Mutations in a minibinder against a MazF family regulator

The target was a MazF family transcriptional regulator from Chloroflexota.

Target sequence: MRRGELYRVHWPDGDAKRDRVYLVVSREEFLQRVFSSVVCVPVYSRAIGLSTEVPVGPMEGLKHESVLRCDVLTSVGRHVLTQYVGFISSEKMRAVNRAMASALDIDGRDLR

Starting binder sequence: MSEEEKEDEERVEIIMKQILRAVKKMKKEGADEEAIRRFLKTFLKNLASYEGASPRLLEEVKKKLKEEGLEDLFQ

The predicted pose of the binder on its target:
């Protein structure tokens, strides 16, 4: 599991309609330590027009054009992130980083 | 086989399915060879440079693409 990879969640109760794709955004150092939870950004099938949405689609391993909801940072159990879907480019990861910072009201003064 | 090698084998399989499915769809929709070449070059560039990139993963995907007869499309 690496930062920038997309995984489909599989719930043990077997309801495939609750399966959602997540982008892994935890720091690589934390992923290497195999923590029980991972910070993710969910993929939604429909855009709602937020400036913090980042487009994803077939290039990234999805069936349809979709959006990353960078305002919906989610803690997901590592054990349910079982189905590798694909990855996003380094350029798109930089867009996600900016979108997450914007969604949390983080700017350059906070990062000094 | 190490755990990292097992994970890379799974990724190669999924990536190859994705690539072949995309190429097949592009051909069916009338995309020319140059469009398919641009897709493959872009995909491999992204695979080589994303935060989870691995030289082993890239080489295995290139090897599989050669086995599928697609080498001429990404050089």
């Amino acid at each position: 599991m690496r930062r920038g990879e997309l995984y489909r969640v599989h719930w043990p109760d077997g309801d495939a309609k609750r399966d959602r794709v997540y982008l892994v955004v935890s720091r690589e150092e934390f992923l290497q330590r195999v923590f029980s939870s991972v910070v993710c950004v969910p993929v939604y099938s429909r855009a709602i027009g937020l400036s913090t949405e980042v487009p994803v689609g077939p290039m990234e391993g999805l069936k349809h054009e979709s959006v990353l909801r960078c305002d919906v940072l989610t803690s997901v159990g590592r054990h349910v992130l079982t189905q590798y879907v694909g990855f996003i480019s380094s350029e798109k990861m930089r867009a996600v980083n900016r979108a997450m910072a914007s969604a949390l009201d983080i700017d350059g003064r906070d990062l000094r | 086989m190490s755990e990292e090698e097992k994970e890379d084998e799974e990724r190669v399989e999924i990536i190859m399915k994705q690539i072949l499915r995309a190429v097949k769809k592009m051909k069916k929709e009338g995309a020319d060879e140059e469009a398919i070449r641009r897709f493959l070059k872009t995909f491999l560039k992204n695979l080589a440079s994303y935060e989870g990139a691995s030289p082993r993963l890239l080489e295995e995907v290139k090897k599989k693409l050669k086995e599928e007869g697609l080498e001429d499309l990404f050089q």

All structures and changes in binding described here were predicted by computer, not measured.

In the first trial, the Y50I variant looked, as modelled, like a far worse binder than the starting design, which remained the baseline. Y50, in a binder loop, had hydrogen-bonded to the target's E5 and rested against its F87 and S89. With isoleucine, no reliable bound arrangement emerged, perhaps because it offers neither a hydroxyl for the glutamate nor a ring for the phenylalanine.

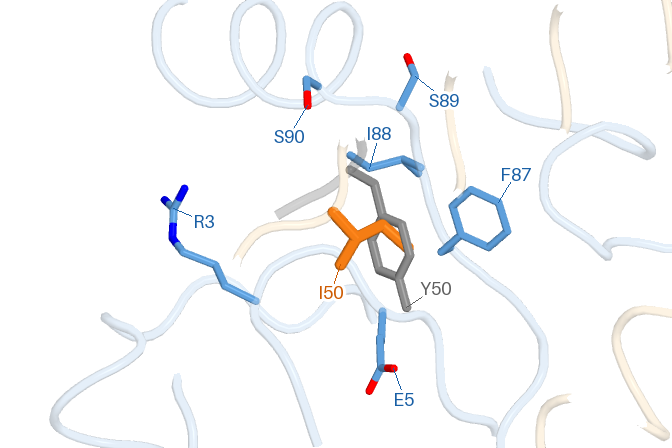
Y50I near the target's E5, F87 and S89, with the old side chain gray, the new one orange and target residues blue. Here and below, any dashes link polar atoms that lie close in one sampled model; some don't hold up in repeat predictions, and the text doesn't count them.

Q18N, in the binder's first helix, yielded a much tighter predicted binder. Glutamine had hydrogen-bonded to the target backbone at P58 and M59. Asparagine, one methylene shorter, bonded instead to the backbone of the target's strand residue V85 and stayed against its G61. The binder's I14 also gained contact with V85, and its R21 bonded to the backbone of G61. The shorter amide probably seated this helix better, outweighing the loss of a salt bridge from the binder's E51 to the target's R3 and of Y50's contact with the target's S89. The variant became the baseline.

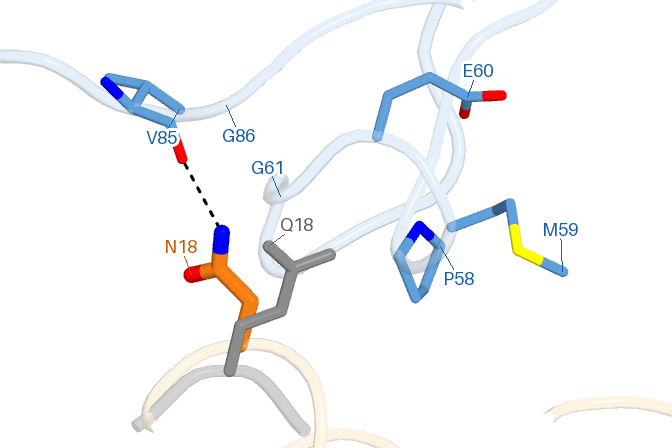
Q18N with the target's P58, M59, G61 and V85.

When N46Q was introduced into the second helix, the modelled complex was weaker, and the mutation was dropped. Both amides lay against the target's S89, so the contacts did not explain the difference.

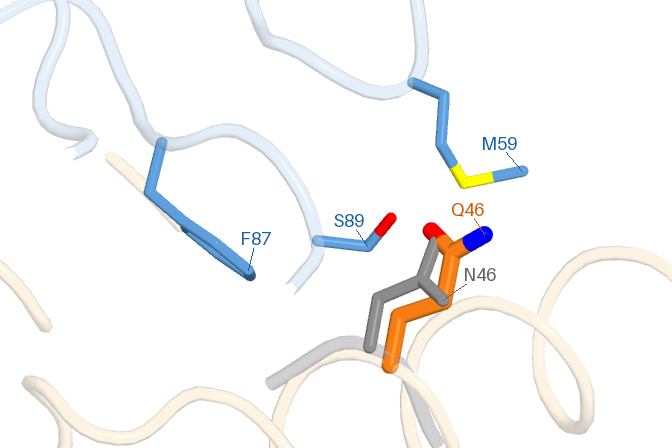
N46Q beside the target's M59, F87 and S89.

The F39I variant, also altered in the second helix, looked like a worse binder than the baseline in the prediction. Isoleucine still met the target's M59, but the binder's T42 no longer did. A flat ring may cradle methionine better than a branched chain does. F39 was retained.

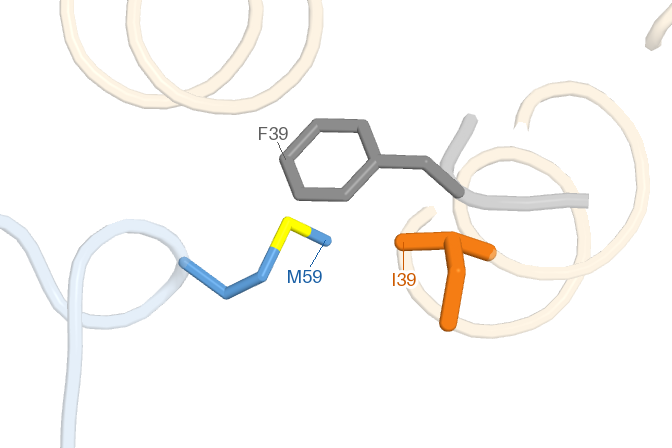
F39I beside the target's M59.

I14F yielded a looser predicted binder and was set aside. From the first helix, isoleucine had nestled against the target's Y84 and V85. Phenylalanine made no lasting contact and the binder shifted on the target, suggesting that the ring was too bulky for this spot.

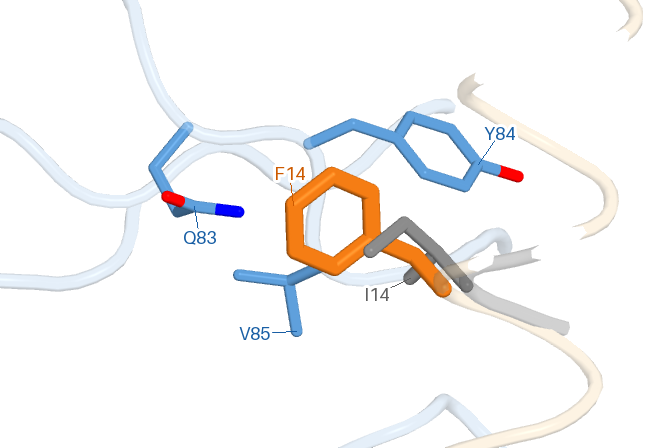
I14F alongside the target's Q83, Y84 and V85.

With T42R in the second helix, the computed complex was about as tight as before. Arginine leaned on the target's M59 as threonine had, presumably through its hydrocarbon stem, and formed no salt bridge. The binder's Y50 picked up contact with the target's E5, but the baseline stood.

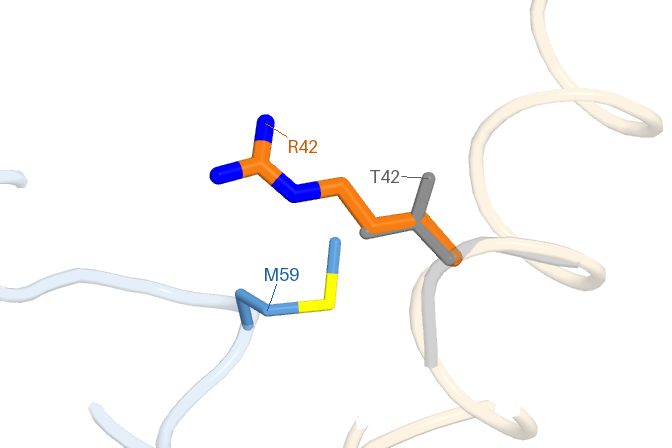
T42R next to the target's M59.

The I14V+N46D+Y50Q variant looked like a worse binder by prediction and was not kept. Each new side chain retained its predecessor's target partners: Y84 and V85 for V14, S89 for D46, and F87 for Q50. Elsewhere, the binder's E51 reached the target's E28, but N18 and R21 let go of the target's G61, and T42 of its M59. That loosening may have mattered, though no single mutation could be blamed.

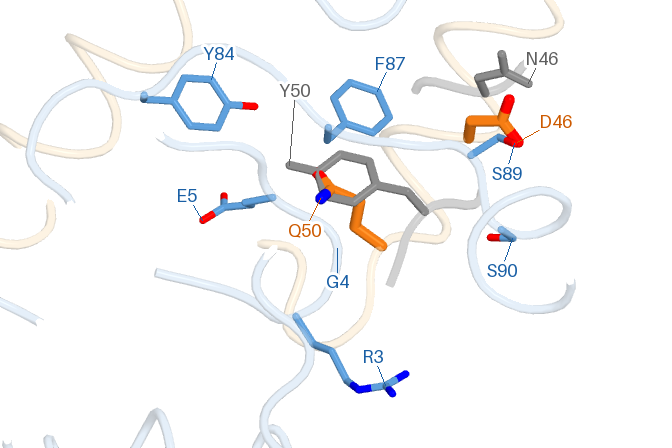
Y50Q and N46D among the target's E5, Y84, F87 and S89.

N46Y yielded a far looser binder in the model, leaving the baseline unchanged. Asparagine had touched only the target's S89. Tyrosine spread across its M59, E60, F87, I88 and S89, hydrogen-bonding to E60 and the S89 backbone. The binder's E51 also engaged the target's S90, while T42 lost M59. The large ring may have disturbed the seating of the second helix; a broader footprint was no guarantee of a better fit.

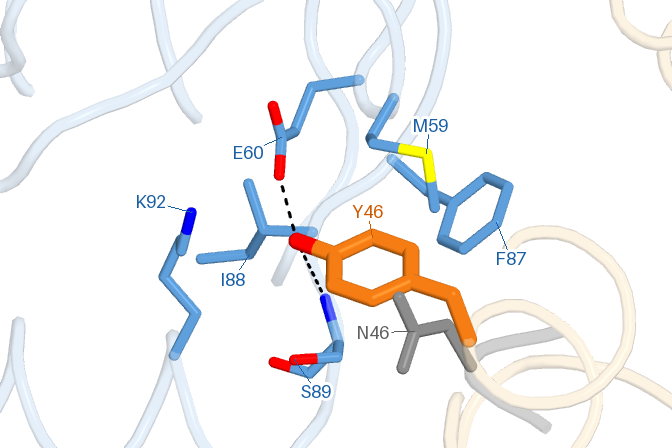
N46Y with the target's M59, E60, F87, I88 and S89.

When F39D+F43E+Y50P was introduced, the predicted complex was much weaker, and the set was discarded. The binder's F39 and F43 had covered the target's M59, and F43 and Y50 its F87. The variant found no dependable placement, plausibly because it stripped away these rings and brought carboxylates, which are costly to bury, to a hydrophobic patch.

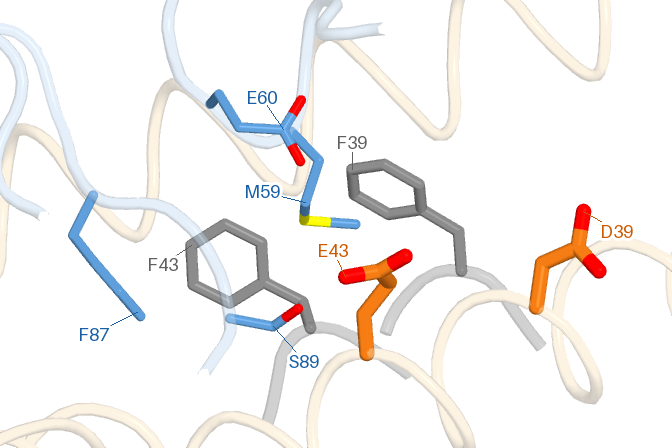
F43E and F39D near the target's M59, E60, F87 and S89.

The R21Q+N46S+L47E variant was predicted to be a far worse binder and was also left behind. R21 had engaged the target's G61 backbone and K63, N46 its S89, and L47 its F87. How the variant would sit was uncertain. Replacing leucine with a charge beside the F87 ring was a plausible cause, but was not tested alone.

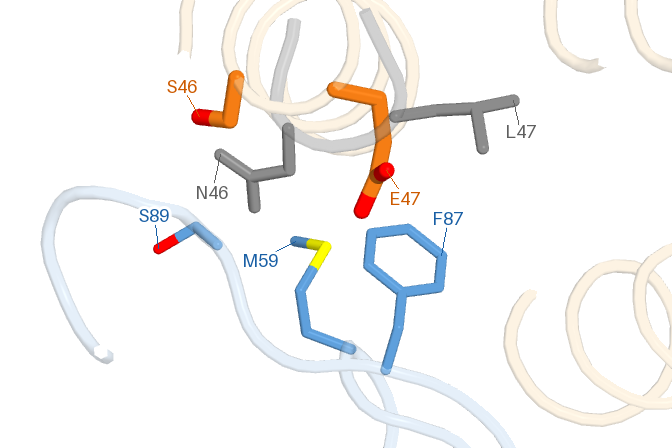
N46S and L47E laid onto the earlier design's pose, with the target's M59, F87 and S89.

I14Y+I15H+F43E yielded a much looser predicted binder, again with no trustworthy bound structure, and the baseline held. I14 had rested on the target's Y84 and V85, I15 on its F87, and F43 on its M59 and F87. Crowding at position 14 would echo I14F, and a charge at 43 would suit the nonpolar surface poorly, but the effects could not be separated.

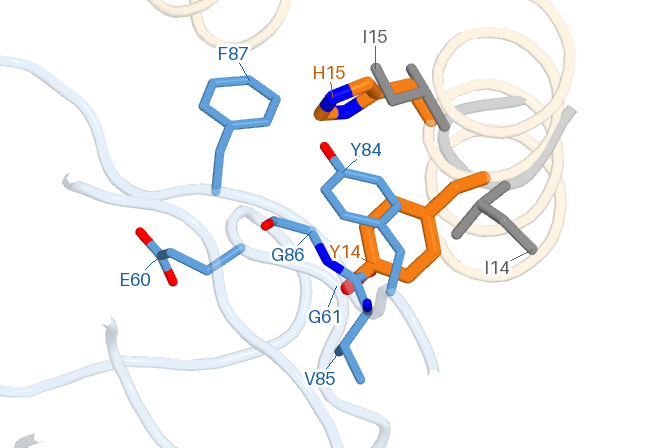
I14Y and I15H laid onto the earlier design's pose, with the target's Y84, V85 and F87.

When E51M was introduced into the binder's loop, the modelled complex was tighter. Glutamate had only grazed the target's R3, its salt bridge already gone, and methionine merely brushed the target's R2. The neighboring Y50, however, gained contact with the target's E5 and a hydrogen bond to its Y84. The benefit may thus have been indirect, with an uncharged residue letting the loop settle. This variant became the baseline.

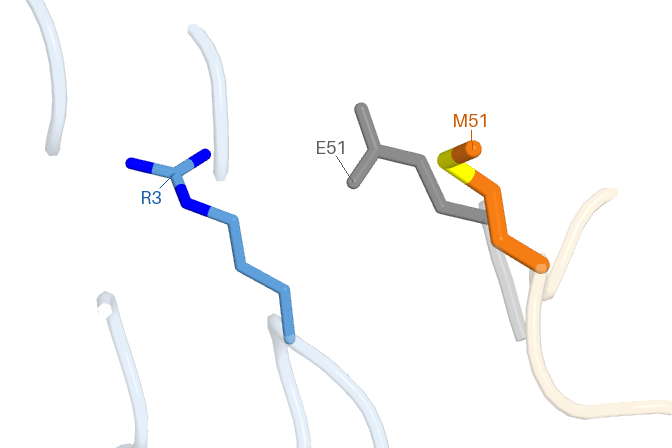
E51M near the target's R3.

The F39Y variant looked like a worse binder in the computation, so F39 stayed. Tyrosine kept the contact with the target's M59, while the binder's R21 slipped off the target's K63. Taken with F39I, this suggested that the site preferred a ring without a polar hydroxyl.

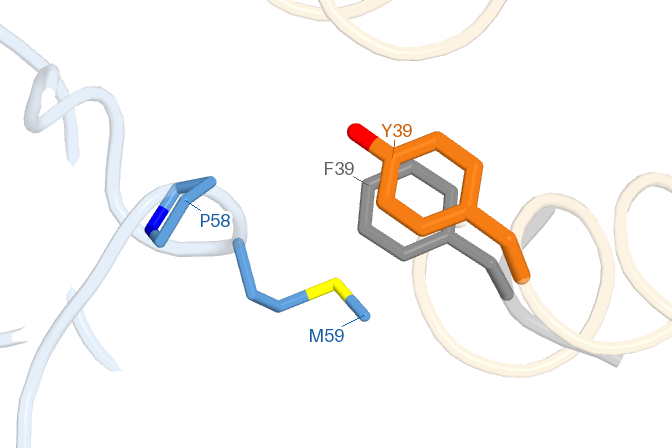
F39Y beside the target's P58 and M59.

I15N+K41R+N46Q yielded a far looser predicted binder and was not adopted. In the first helix, I15 had skimmed the target's Y84 and F87; asparagine touched both and hydrogen-bonded to Y84. Neither residue at binder position 41 engaged the target steadily, and Q46 met its F87 and S89 as N46 had. The binder's D8 gained a salt bridge to the target's R2, but I14 lost V85 and R21 lost K63. N46Q, already unfavorable alone, was a likely contributor.

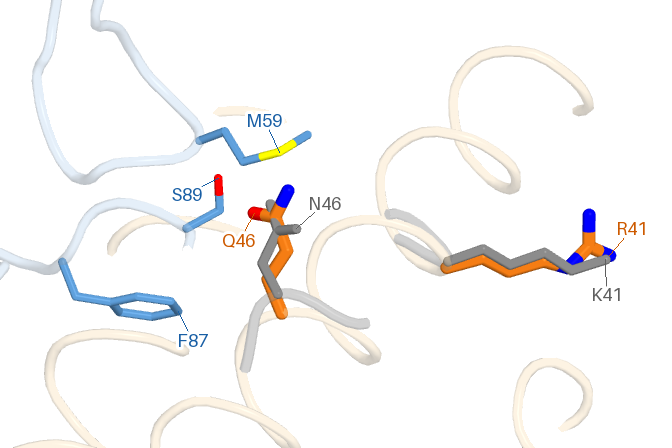
N46Q and K41R with the target's M59, F87 and S89.

With I14T+I15N+S54N, the predicted complex was tighter, and all three mutations entered the baseline. Threonine, small and branched like isoleucine, preserved the contacts with the target's Y84 and V85. N15 again hydrogen-bonded to Y84, while the binder's Y50 gave up its bond to that residue. M51 settled against the target's R3, and binder loop position 54 had no stable contact before or after. Polar groups may have suited the edge of Y84, but the credit belonged to the set.

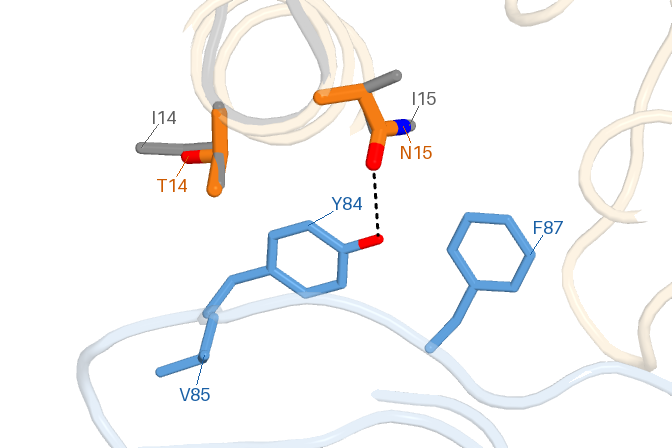
I14T and I15N against the target's Y84, V85 and F87.

Tried alone on this baseline, N46Q looked like a far worse binder in the model and was dropped. Glutamine kept the target's F87 and S89, and the binder's N15 gained F87, but R21 released the target's G61 and K63, and T42 its M59. As with tyrosine, a side chain longer than asparagine seemed to unsettle contacts elsewhere.

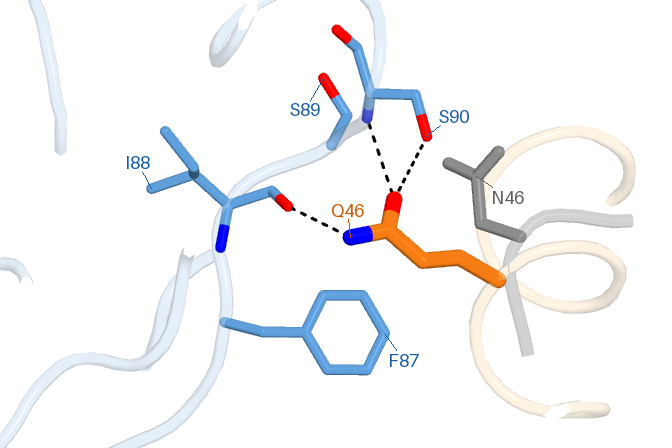
N46Q with the old binder laid onto the new pose, beside the target's F87, I88, S89 and S90.

Y50H yielded a much looser predicted binder, so Y50 remained. Histidine preserved tyrosine's hydrogen bond to the target's E5 and its contacts with E5 and F87, and also touched R2. Yet the binder's T42 and F43 both lost the target's M59, and R21 lost its K63. The smaller ring may have kept its local partners only by pulling the helices out of position.

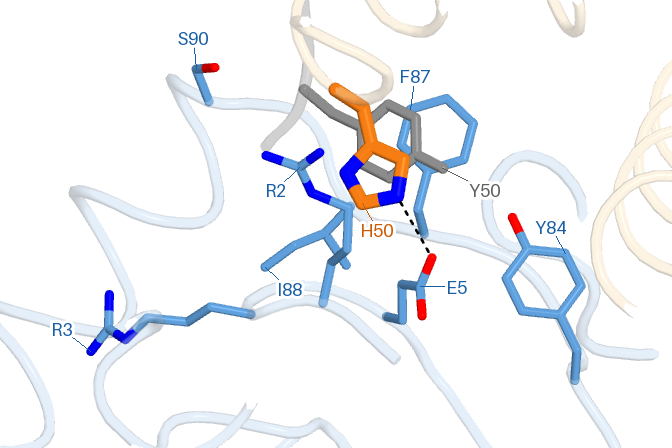
Y50H among the target's R2, E5, Y84 and F87.

The best design overall carried I14T+I15N+Q18N+E51M+S54N. It had a confidently modelled interface and was predicted to bind far better than the starting design.

Final binder sequence: MSEEEKEDEERVETNMKNILRAVKKMKKEGADEEAIRRFLKTFLKNLASYMGANPRLLEEVKKKLKEEGLEDLFQ

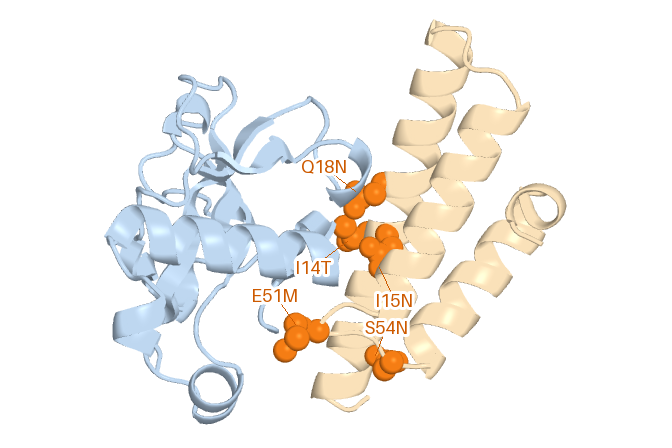
The whole final complex, with the target pale blue, the binder pale orange and side chains that differ from the start as orange spheres.

The predictions favored a binder that covered the target's M59 and F87 with nonpolar side chains: phenylalanine at 39 and 43, and leucine at 47. They favored tyrosine at binder position 50, spanning the target's E5 and F87, and an uncharged methionine at 51. Along the first helix, they favored short residues: a small branched one at 14 against the target's Y84 and V85, and asparagine at 18 bonding to the V85 backbone. Asparagine at 15, bonding to Y84, helped only as part of a set, if at all. The binder's R11, which paired with the target's E5 and Y7, was never varied, and its R21 held the target's G61 and K63 in the best design. Position 42 tolerated arginine.

The predictions disfavored rings at binder position 14, glutamine or tyrosine in place of the compact N46, and every replacement tried for F39 or Y50. Combinations that put acidic residues against the target's M59 or F87 also fared badly. New local contacts counted for little when the binder's hold around the target's M59, G61 and K63 loosened.